The binder covered a surface of a head-tail adaptor protein from Alphaproteobacteria where a short helical stretch near the N-terminus meets neighbouring strands and loops. Exposed nonpolar side chains lie there among several arginines.

Target sequence: MSGIAIGEMRERVTLQSPSRTPDGAGGAEVTWTSGATVWAKVEDRGGSERLAGERLAAGTKLRLTIRYRSGITTEMRVLWNARVLNIRAVGNPDGRKRFLVLDCEEET

The starting design was a helical minibinder of 82 residues: SEEEYMEEFFEELLEEDGDEEEDEELLNVYFFMLEYKKYRKEYLKVAKKAKKKKMSKKKILKEFKKIYNKRKKEGNLPDLFQ

Modelled complex:
């Protein structure tokens, strides 16, 4: 029995990958390439902070559940409703290739 | 209800092994069906036929695409496939 109801995956999110280009000064510029746009369940993990939202913006934690796919890493990020979510952890909750859980932190 | 039947149908179908593209297209059909109530009976008919005849995931998706293609000329439909 799945712990994930597909009817809850009502959000559209876009997976983005970093691309690093030397900047000519000994460092690198990071640009972001959009990959797949997929259905996702988005859960707010910052309960009391969310209720006070406008006072505390940093560290907003969101948990995304998407359909399983390979190649998702913590170097990637998610674009959702013009919000940038940095992927901090990738989990496969039942050890099967059905769903992935992305623990994200919103970039402010 | 029809909504519960179809949700269970899609959940069972998505538990079968498949590729990432097929699974995402199936989700697209599921949410299209939820948004466009007037087409639900056609999708339900396909789902019941598929269960009775034990159709493969790929075959089922092909039947769902036929419904979409038939109706897309009405305009204002989301891009579900490809």

All structures and effects on binding described here were inferred by computation, not observed in experiments. Each candidate was made from the current lead, initially the starting design, and compared with it. Mutations always refer to the binder.

## Candidate 1

Helix 2 received p.Phe31Pro and p.Leu34Phe. Phe31 had rested against target Gly7, Met9, Arg10 and Trp39, while Leu34 only grazed Arg10. The candidate ranked far lower and was set aside. No reliable binding pose emerged. Proline probably disturbed the helix as well as removing the aromatic ring, although its effect was not isolated.

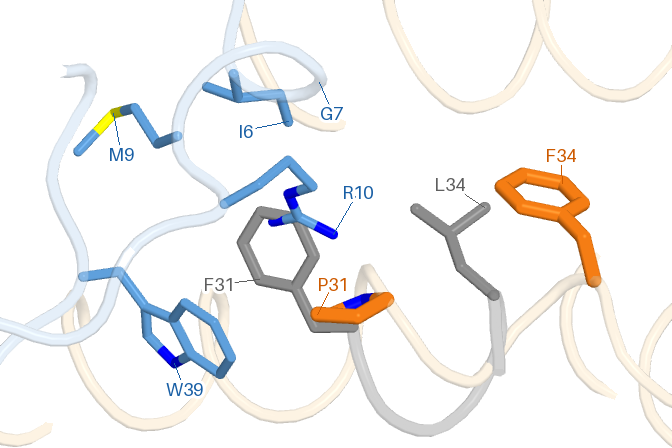
Mutations p.Phe31Pro and p.Leu34Phe near target Arg10 and Trp39, with old side chains gray, new ones orange and target residues blue. Each close-up shows one of several predicted models, with close polar atoms joined by dashes; the text counts only contacts that most of the models share.

## Candidate 2

Mutation p.Glu20Asp shortened a helix 2 residue that lay against target Arg69, formed a salt bridge with it and hydrogen-bonded to Ser70. The ranking was essentially unchanged, and the current lead was retained. Asp20 still touched Arg69 but lost the polar bonds. New packing between binder Glu15 and target Arg98 may have compensated.

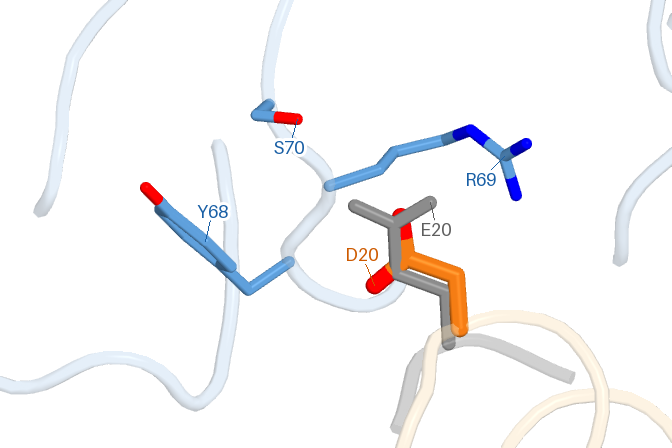
Mutation p.Glu20Asp beside target Tyr68, Arg69 and Ser70.

## Candidate 3

This candidate combined p.Glu7Ala, p.Glu20Tyr and p.Phe31Ile. Glu7, in helix 1, had brushed target Ala5, Ile6 and Gly7; Glu20 had engaged Arg69 and Ser70; and Phe31 had covered Gly7, Met9, Arg10 and Trp39. Predicted affinity was lower. Ala7 made no lasting contact, Tyr20 kept only packing against Arg69, and Ile31 reached only Trp39. Lost polar bonds and reduced coverage could both have contributed.

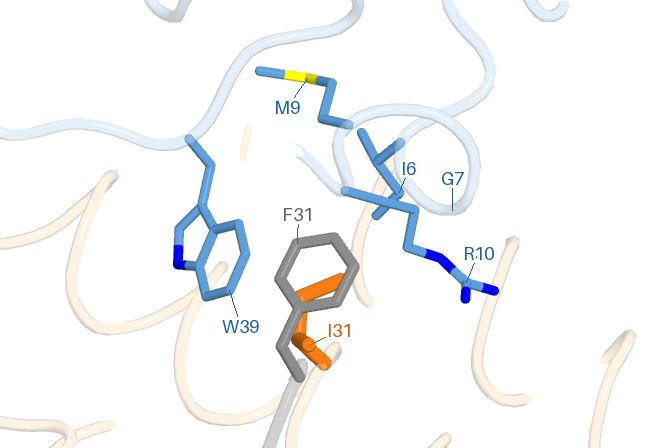
Mutation p.Phe31Ile with target Gly7, Met9, Arg10 and Trp39.

## Candidate 4

Mutations p.Glu7Tyr, p.Glu24Met and p.Phe31Met altered the peripheral Glu7, a helix 2 glutamate and the ring beside target Trp39. Glu24 had paired with target Arg12, touched Val38 and hydrogen-bonded to the Trp39 backbone. The modelled interface deteriorated sharply. The binder could not be placed with confidence, perhaps because methionine reproduces neither a carboxylate's bonds nor a ring's flat face.

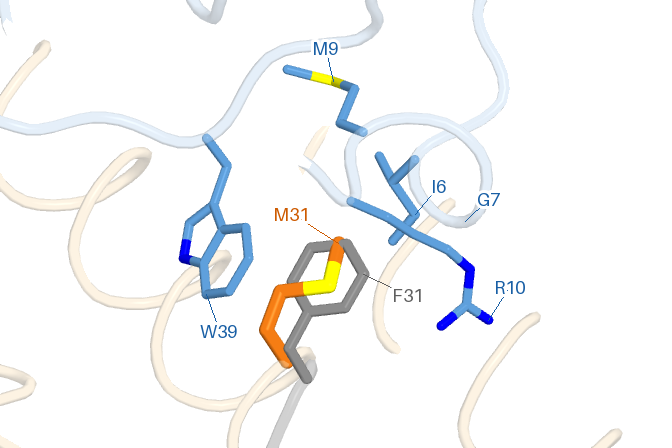
Mutation p.Phe31Met near target Gly7, Met9, Arg10 and Trp39.

## Candidate 5

Three acidic residues changed through p.Glu11Asp, p.Asp23Leu and p.Glu24Asp. Glu11 in helix 1 had touched target Ile6 and hydrogen-bonded to its backbone, while Asp23 and Glu24 in helix 2 had formed salt bridges with Arg67 and Arg12, respectively. The combination was expected to hurt binding severely. No dependable pose remained. Leucine removed a charge, and the shorter aspartates may have fallen short of their partners.

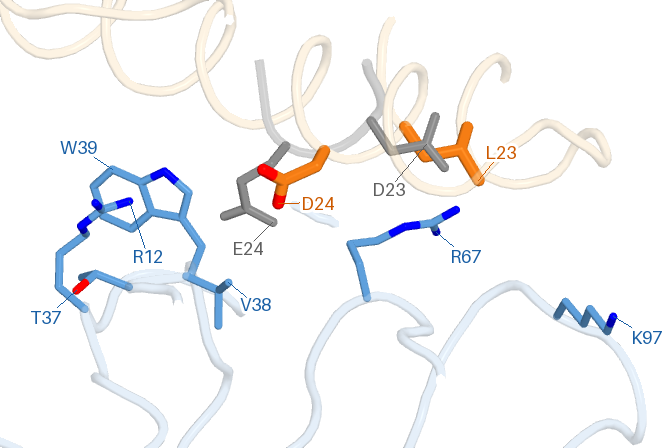
Mutations p.Glu24Asp and p.Asp23Leu with target Arg12, Trp39 and Arg67.

## Candidate 6

Here p.Glu7Gln accompanied p.Leu14Gln and p.Glu24Ile. Glu7 had skimmed target Ile6, Leu14 in helix 1 had nestled against Ile6 and Arg67, and Glu24 had bonded to Arg12 and Trp39. Predicted affinity was much lower. The pose was uncertain, but making a packing residue polar and a bonding residue nonpolar plausibly mismatched both sites.

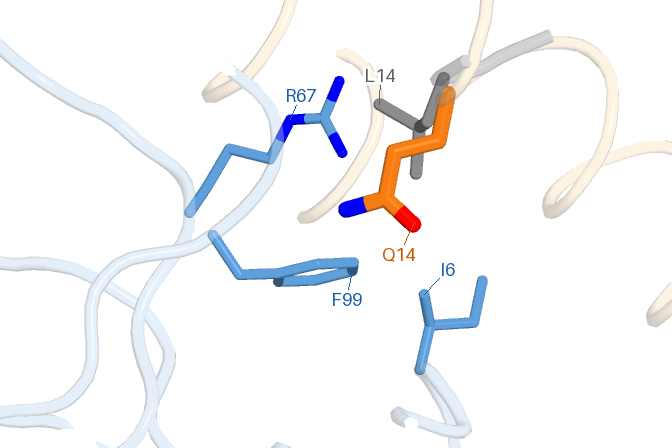
Mutation p.Leu14Gln, overlaid on the earlier pose, near target Ile6, Arg67 and Phe99.

## Candidate 7

In helix 2, p.Glu24Met replaced the partner of target Arg12, and p.Tyr30Gln replaced a ring lying over target Ile6 and Gly7. The candidate ranked lower. Its placement was unresolved, and either the missing carboxylate or the lost aromatic packing could have been responsible.

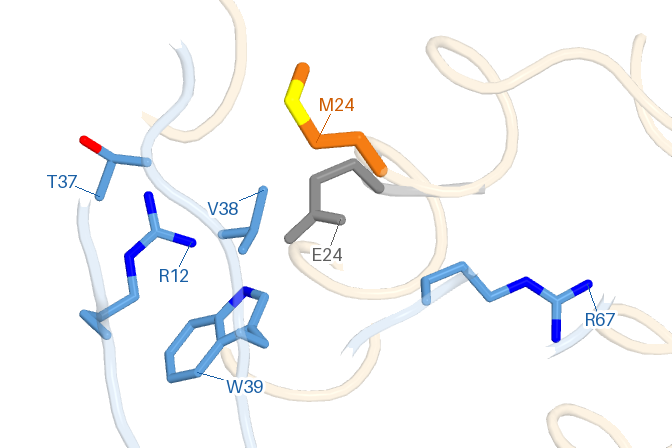
Mutation p.Glu24Met, superimposed on the earlier pose, with target Arg12, Val38 and Trp39.

## Candidate 8

Mutations p.Glu20Asp, p.Glu24Ile and p.Tyr30Ile changed residues facing target Arg69, Arg12 and Ile6, respectively. The modelled interface deteriorated greatly, leaving no trustworthy pose. Because p.Glu20Asp alone had been neutral, the isoleucines were the likelier cause, though their effects could not be separated.

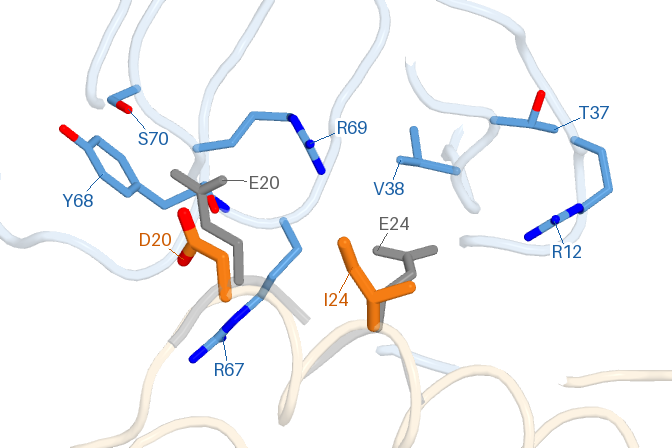
Mutations p.Glu24Ile and p.Glu20Asp, laid onto the earlier pose, near target Arg12, Arg69 and Ser70.

## Candidate 9

Mutation p.Glu35Asp shortened a helix 2 side chain that had no persistent target contact. The candidate ranked higher and became the current lead. Asp35 formed a salt bridge with target Arg10, and binder Glu15 gained packing against target Arg98. Since the charge was unchanged, better placement of the carboxylate was the likely benefit.

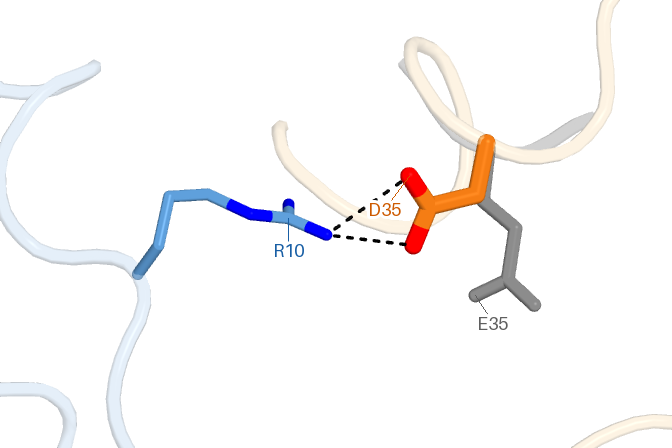
Mutation p.Glu35Asp beside target Arg10.

## Candidate 10

Mutation p.Phe31Tyr added a hydroxyl to the ring seated on target Gly7, Met9, Arg10 and Trp39. The change was expected to hurt binding. Tyr31 hydrogen-bonded to the target backbone at Ile6 and Met9 but no longer packed against Gly7 or Met9. Those bonds may not have repaid the lost packing and the cost of stripping water from the hydroxyl.

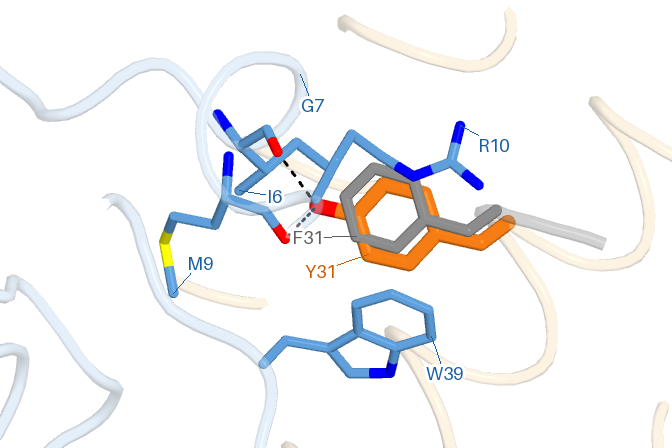
Mutation p.Phe31Tyr among target Ile6, Gly7, Met9, Arg10 and Trp39.

## Candidate 11

This candidate paired p.Glu15Gln in helix 1 with p.Asn28Glu in helix 2. Glu15 had formed a salt bridge with target Arg98, and Asn28 a hydrogen bond with Trp39. Predicted affinity was lower. Both replacements touched the same partners without those bonds, suggesting that contact alone was a poor substitute at one or both sites.

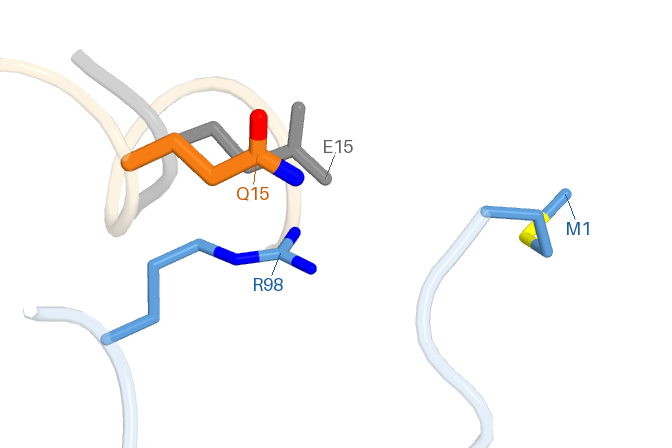
Mutation p.Glu15Gln with target Met1 and Arg98.

## Candidate 12

In helix 1, p.Phe10Leu replaced a ring that made only glancing contact with target Ile6. The candidate ranked lower. Leu10 touched Ile6 just as lightly, while binder Glu15 lost packing against target Arg98 and binder Glu20 gained a hydrogen bond to Ser70. These contacts offered no clear explanation; the ring may have supported the binder's own fold.

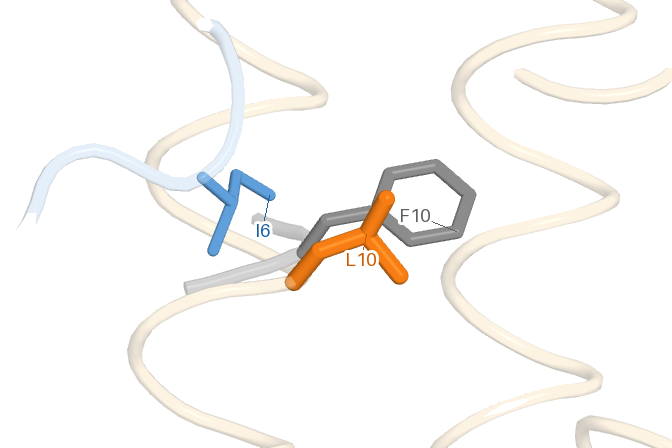
Mutation p.Phe10Leu near target Ile6.

## Candidate 13

Mutation p.Glu24Asn changed a residue that, in the current lead, touched target Val38 and hydrogen-bonded to the Trp39 backbone. The modelled interface deteriorated. Asn24 bonded to the backbone of target Thr37 instead, while binder Glu20 and Asn28 gained hydrogen bonds to target Ser70 and Arg12, respectively. These apparently did not replace what glutamate's reach and charge had provided.

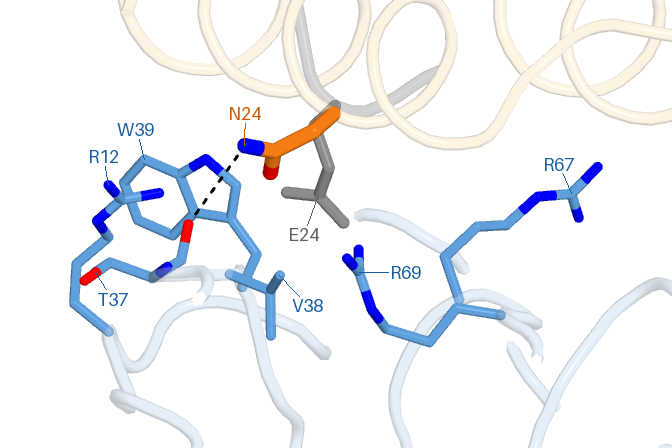
Mutation p.Glu24Asn with target Arg12, Thr37, Val38 and Trp39.

## Candidate 14

Mutation p.Gly18Val, in the loop between helices 1 and 2, was combined with p.Arg71Leu in helix 4. Neither original residue had consistently touched the target. Predicted affinity was higher, and both mutations entered the current lead. Val18 settled against target Tyr68 and Arg98, whereas Leu71 made no stable contact. Binder Glu15 exchanged its packing against Arg98 for a backbone hydrogen bond and gained a salt bridge with target Arg96. The added loop packing was a plausible cause, but was not tested alone.

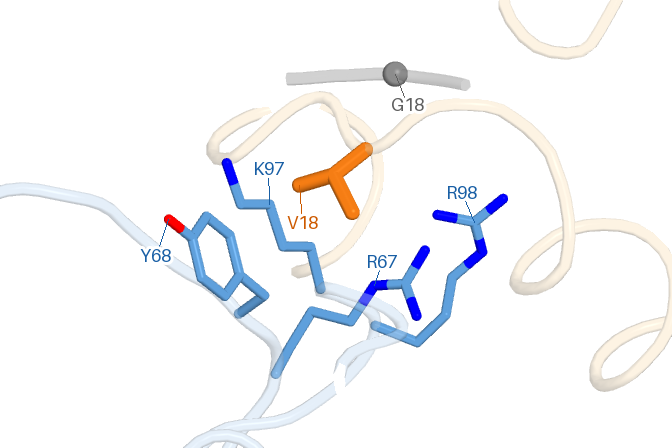
Mutation p.Gly18Val near target Tyr68 and Arg98, with the old binder laid onto the new pose.

## Candidate 15

Mutations p.Leu14Ile, p.Glu15Asp and p.Phe31Asp were made together. On the target, Leu14 had contacted Ile6 and Arg67, Glu15 had engaged Arg96 and Arg98, and Phe31 had covered the patch beside Trp39. The candidate ranked far lower and had no well-defined pose. A small, charged residue probably suited that patch poorly, although the helix 1 changes may also have mattered.

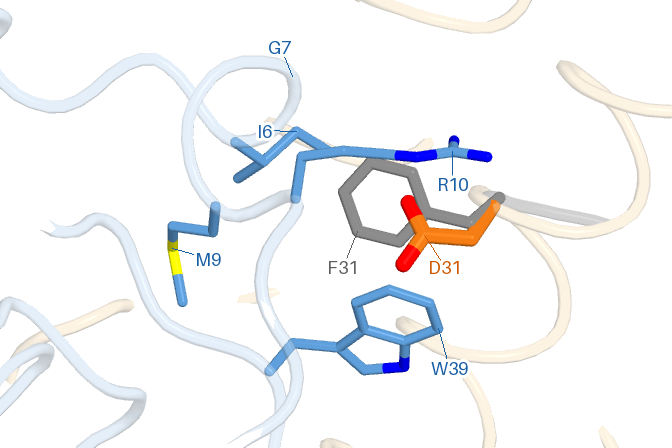
Mutation p.Phe31Asp, overlaid on the earlier pose, with target Gly7, Met9, Arg10 and Trp39.

## Candidate 16

Here p.Glu7Arg was joined by p.Ile60Val and p.Tyr68Asp in helix 4. Glu7 had lightly touched target Ala5, Ile6 and Gly7, while binder Ile60 and Tyr68 had no sustained target contact. The set was expected to help binding, and this candidate became the current lead. Arg7 merely grazed Ile6 and the other two remained outside the interface, so the contacts did not explain the gain.

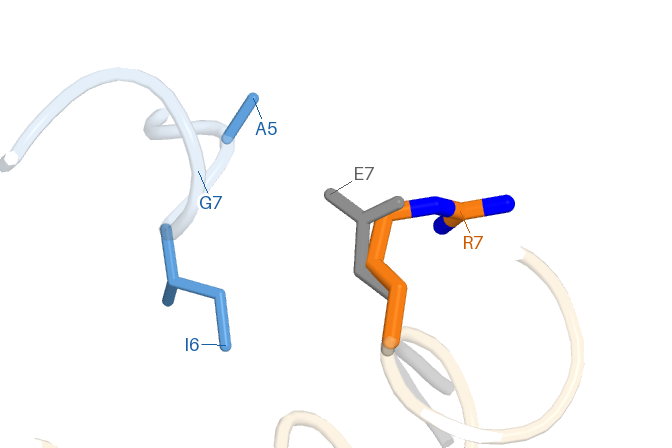
Mutation p.Glu7Arg beside target Ala5, Ile6 and Gly7.

## Candidate 17

Mutation p.Glu20Trp replaced the glutamate bonded to target Arg69 and Ser70. Predicted affinity was far lower, and the current lead stood. The binder shifted, bringing Trp20 against target Arg98 and separating binder Leu14 and Val18 from target Arg67 and Tyr68. Binder Glu4 paired with target Arg10, while binder Arg7 bonded to the Met9 backbone but approached the like charge of Arg10. Given that aspartate had been tolerated, tryptophan's bulk and lack of negative charge probably disfavoured the original pose.

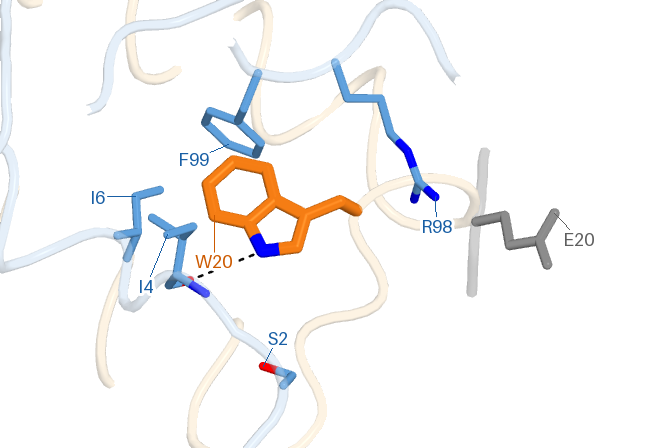
Mutation p.Glu20Trp near target Ile6, Arg98 and Phe99, with the old binder laid onto the new pose.

## Final design and target preferences

Candidate 16 was the best design overall and ranked far higher than the start, with a confidently predicted interface. It carried p.Glu7Arg, p.Gly18Val, p.Glu35Asp, p.Ile60Val, p.Tyr68Asp and p.Arg71Leu.

Final sequence: SEEEYMREFFEELLEEDVDEEEDEELLNVYFFMLDYKKYRKEYLKVAKKAKKKKMSKKKVLKEFKKIDNKLKKEGNLPDLFQ

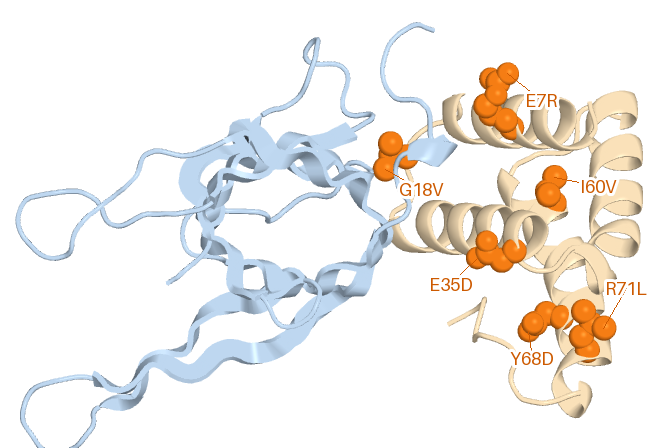
The final complex, with the target pale blue, the binder pale orange and side chains that differ from the start as orange spheres.

The predictions favoured a largely nonpolar centre, with binder Leu14, Leu27, Tyr30 and Phe31 covering the surface around target Ile6, Gly7 and Trp39, and Val18 extending coverage to target Tyr68. Phenylalanine was preferred at position 31, even over tyrosine.

Around this centre, they favoured acidic binder residues within reach of target arginines: Glu20 (or aspartate) at Arg69, Asp23 at Arg67, Glu24 at Arg12 and the Trp39 backbone, and Asp35 at Arg10. Binder Glu11, Glu15 and Asn28 added contacts with target Ile6, Arg98 and Trp39, respectively. Of these interface positions, only 20, 24, 31 and 35 were varied singly, so the other preferences are less certain. The predictions argued against bulky aromatics at position 20, against replacing Glu24 or Phe31, and against assuming that a residue with little target contact, such as Phe10, is free to change.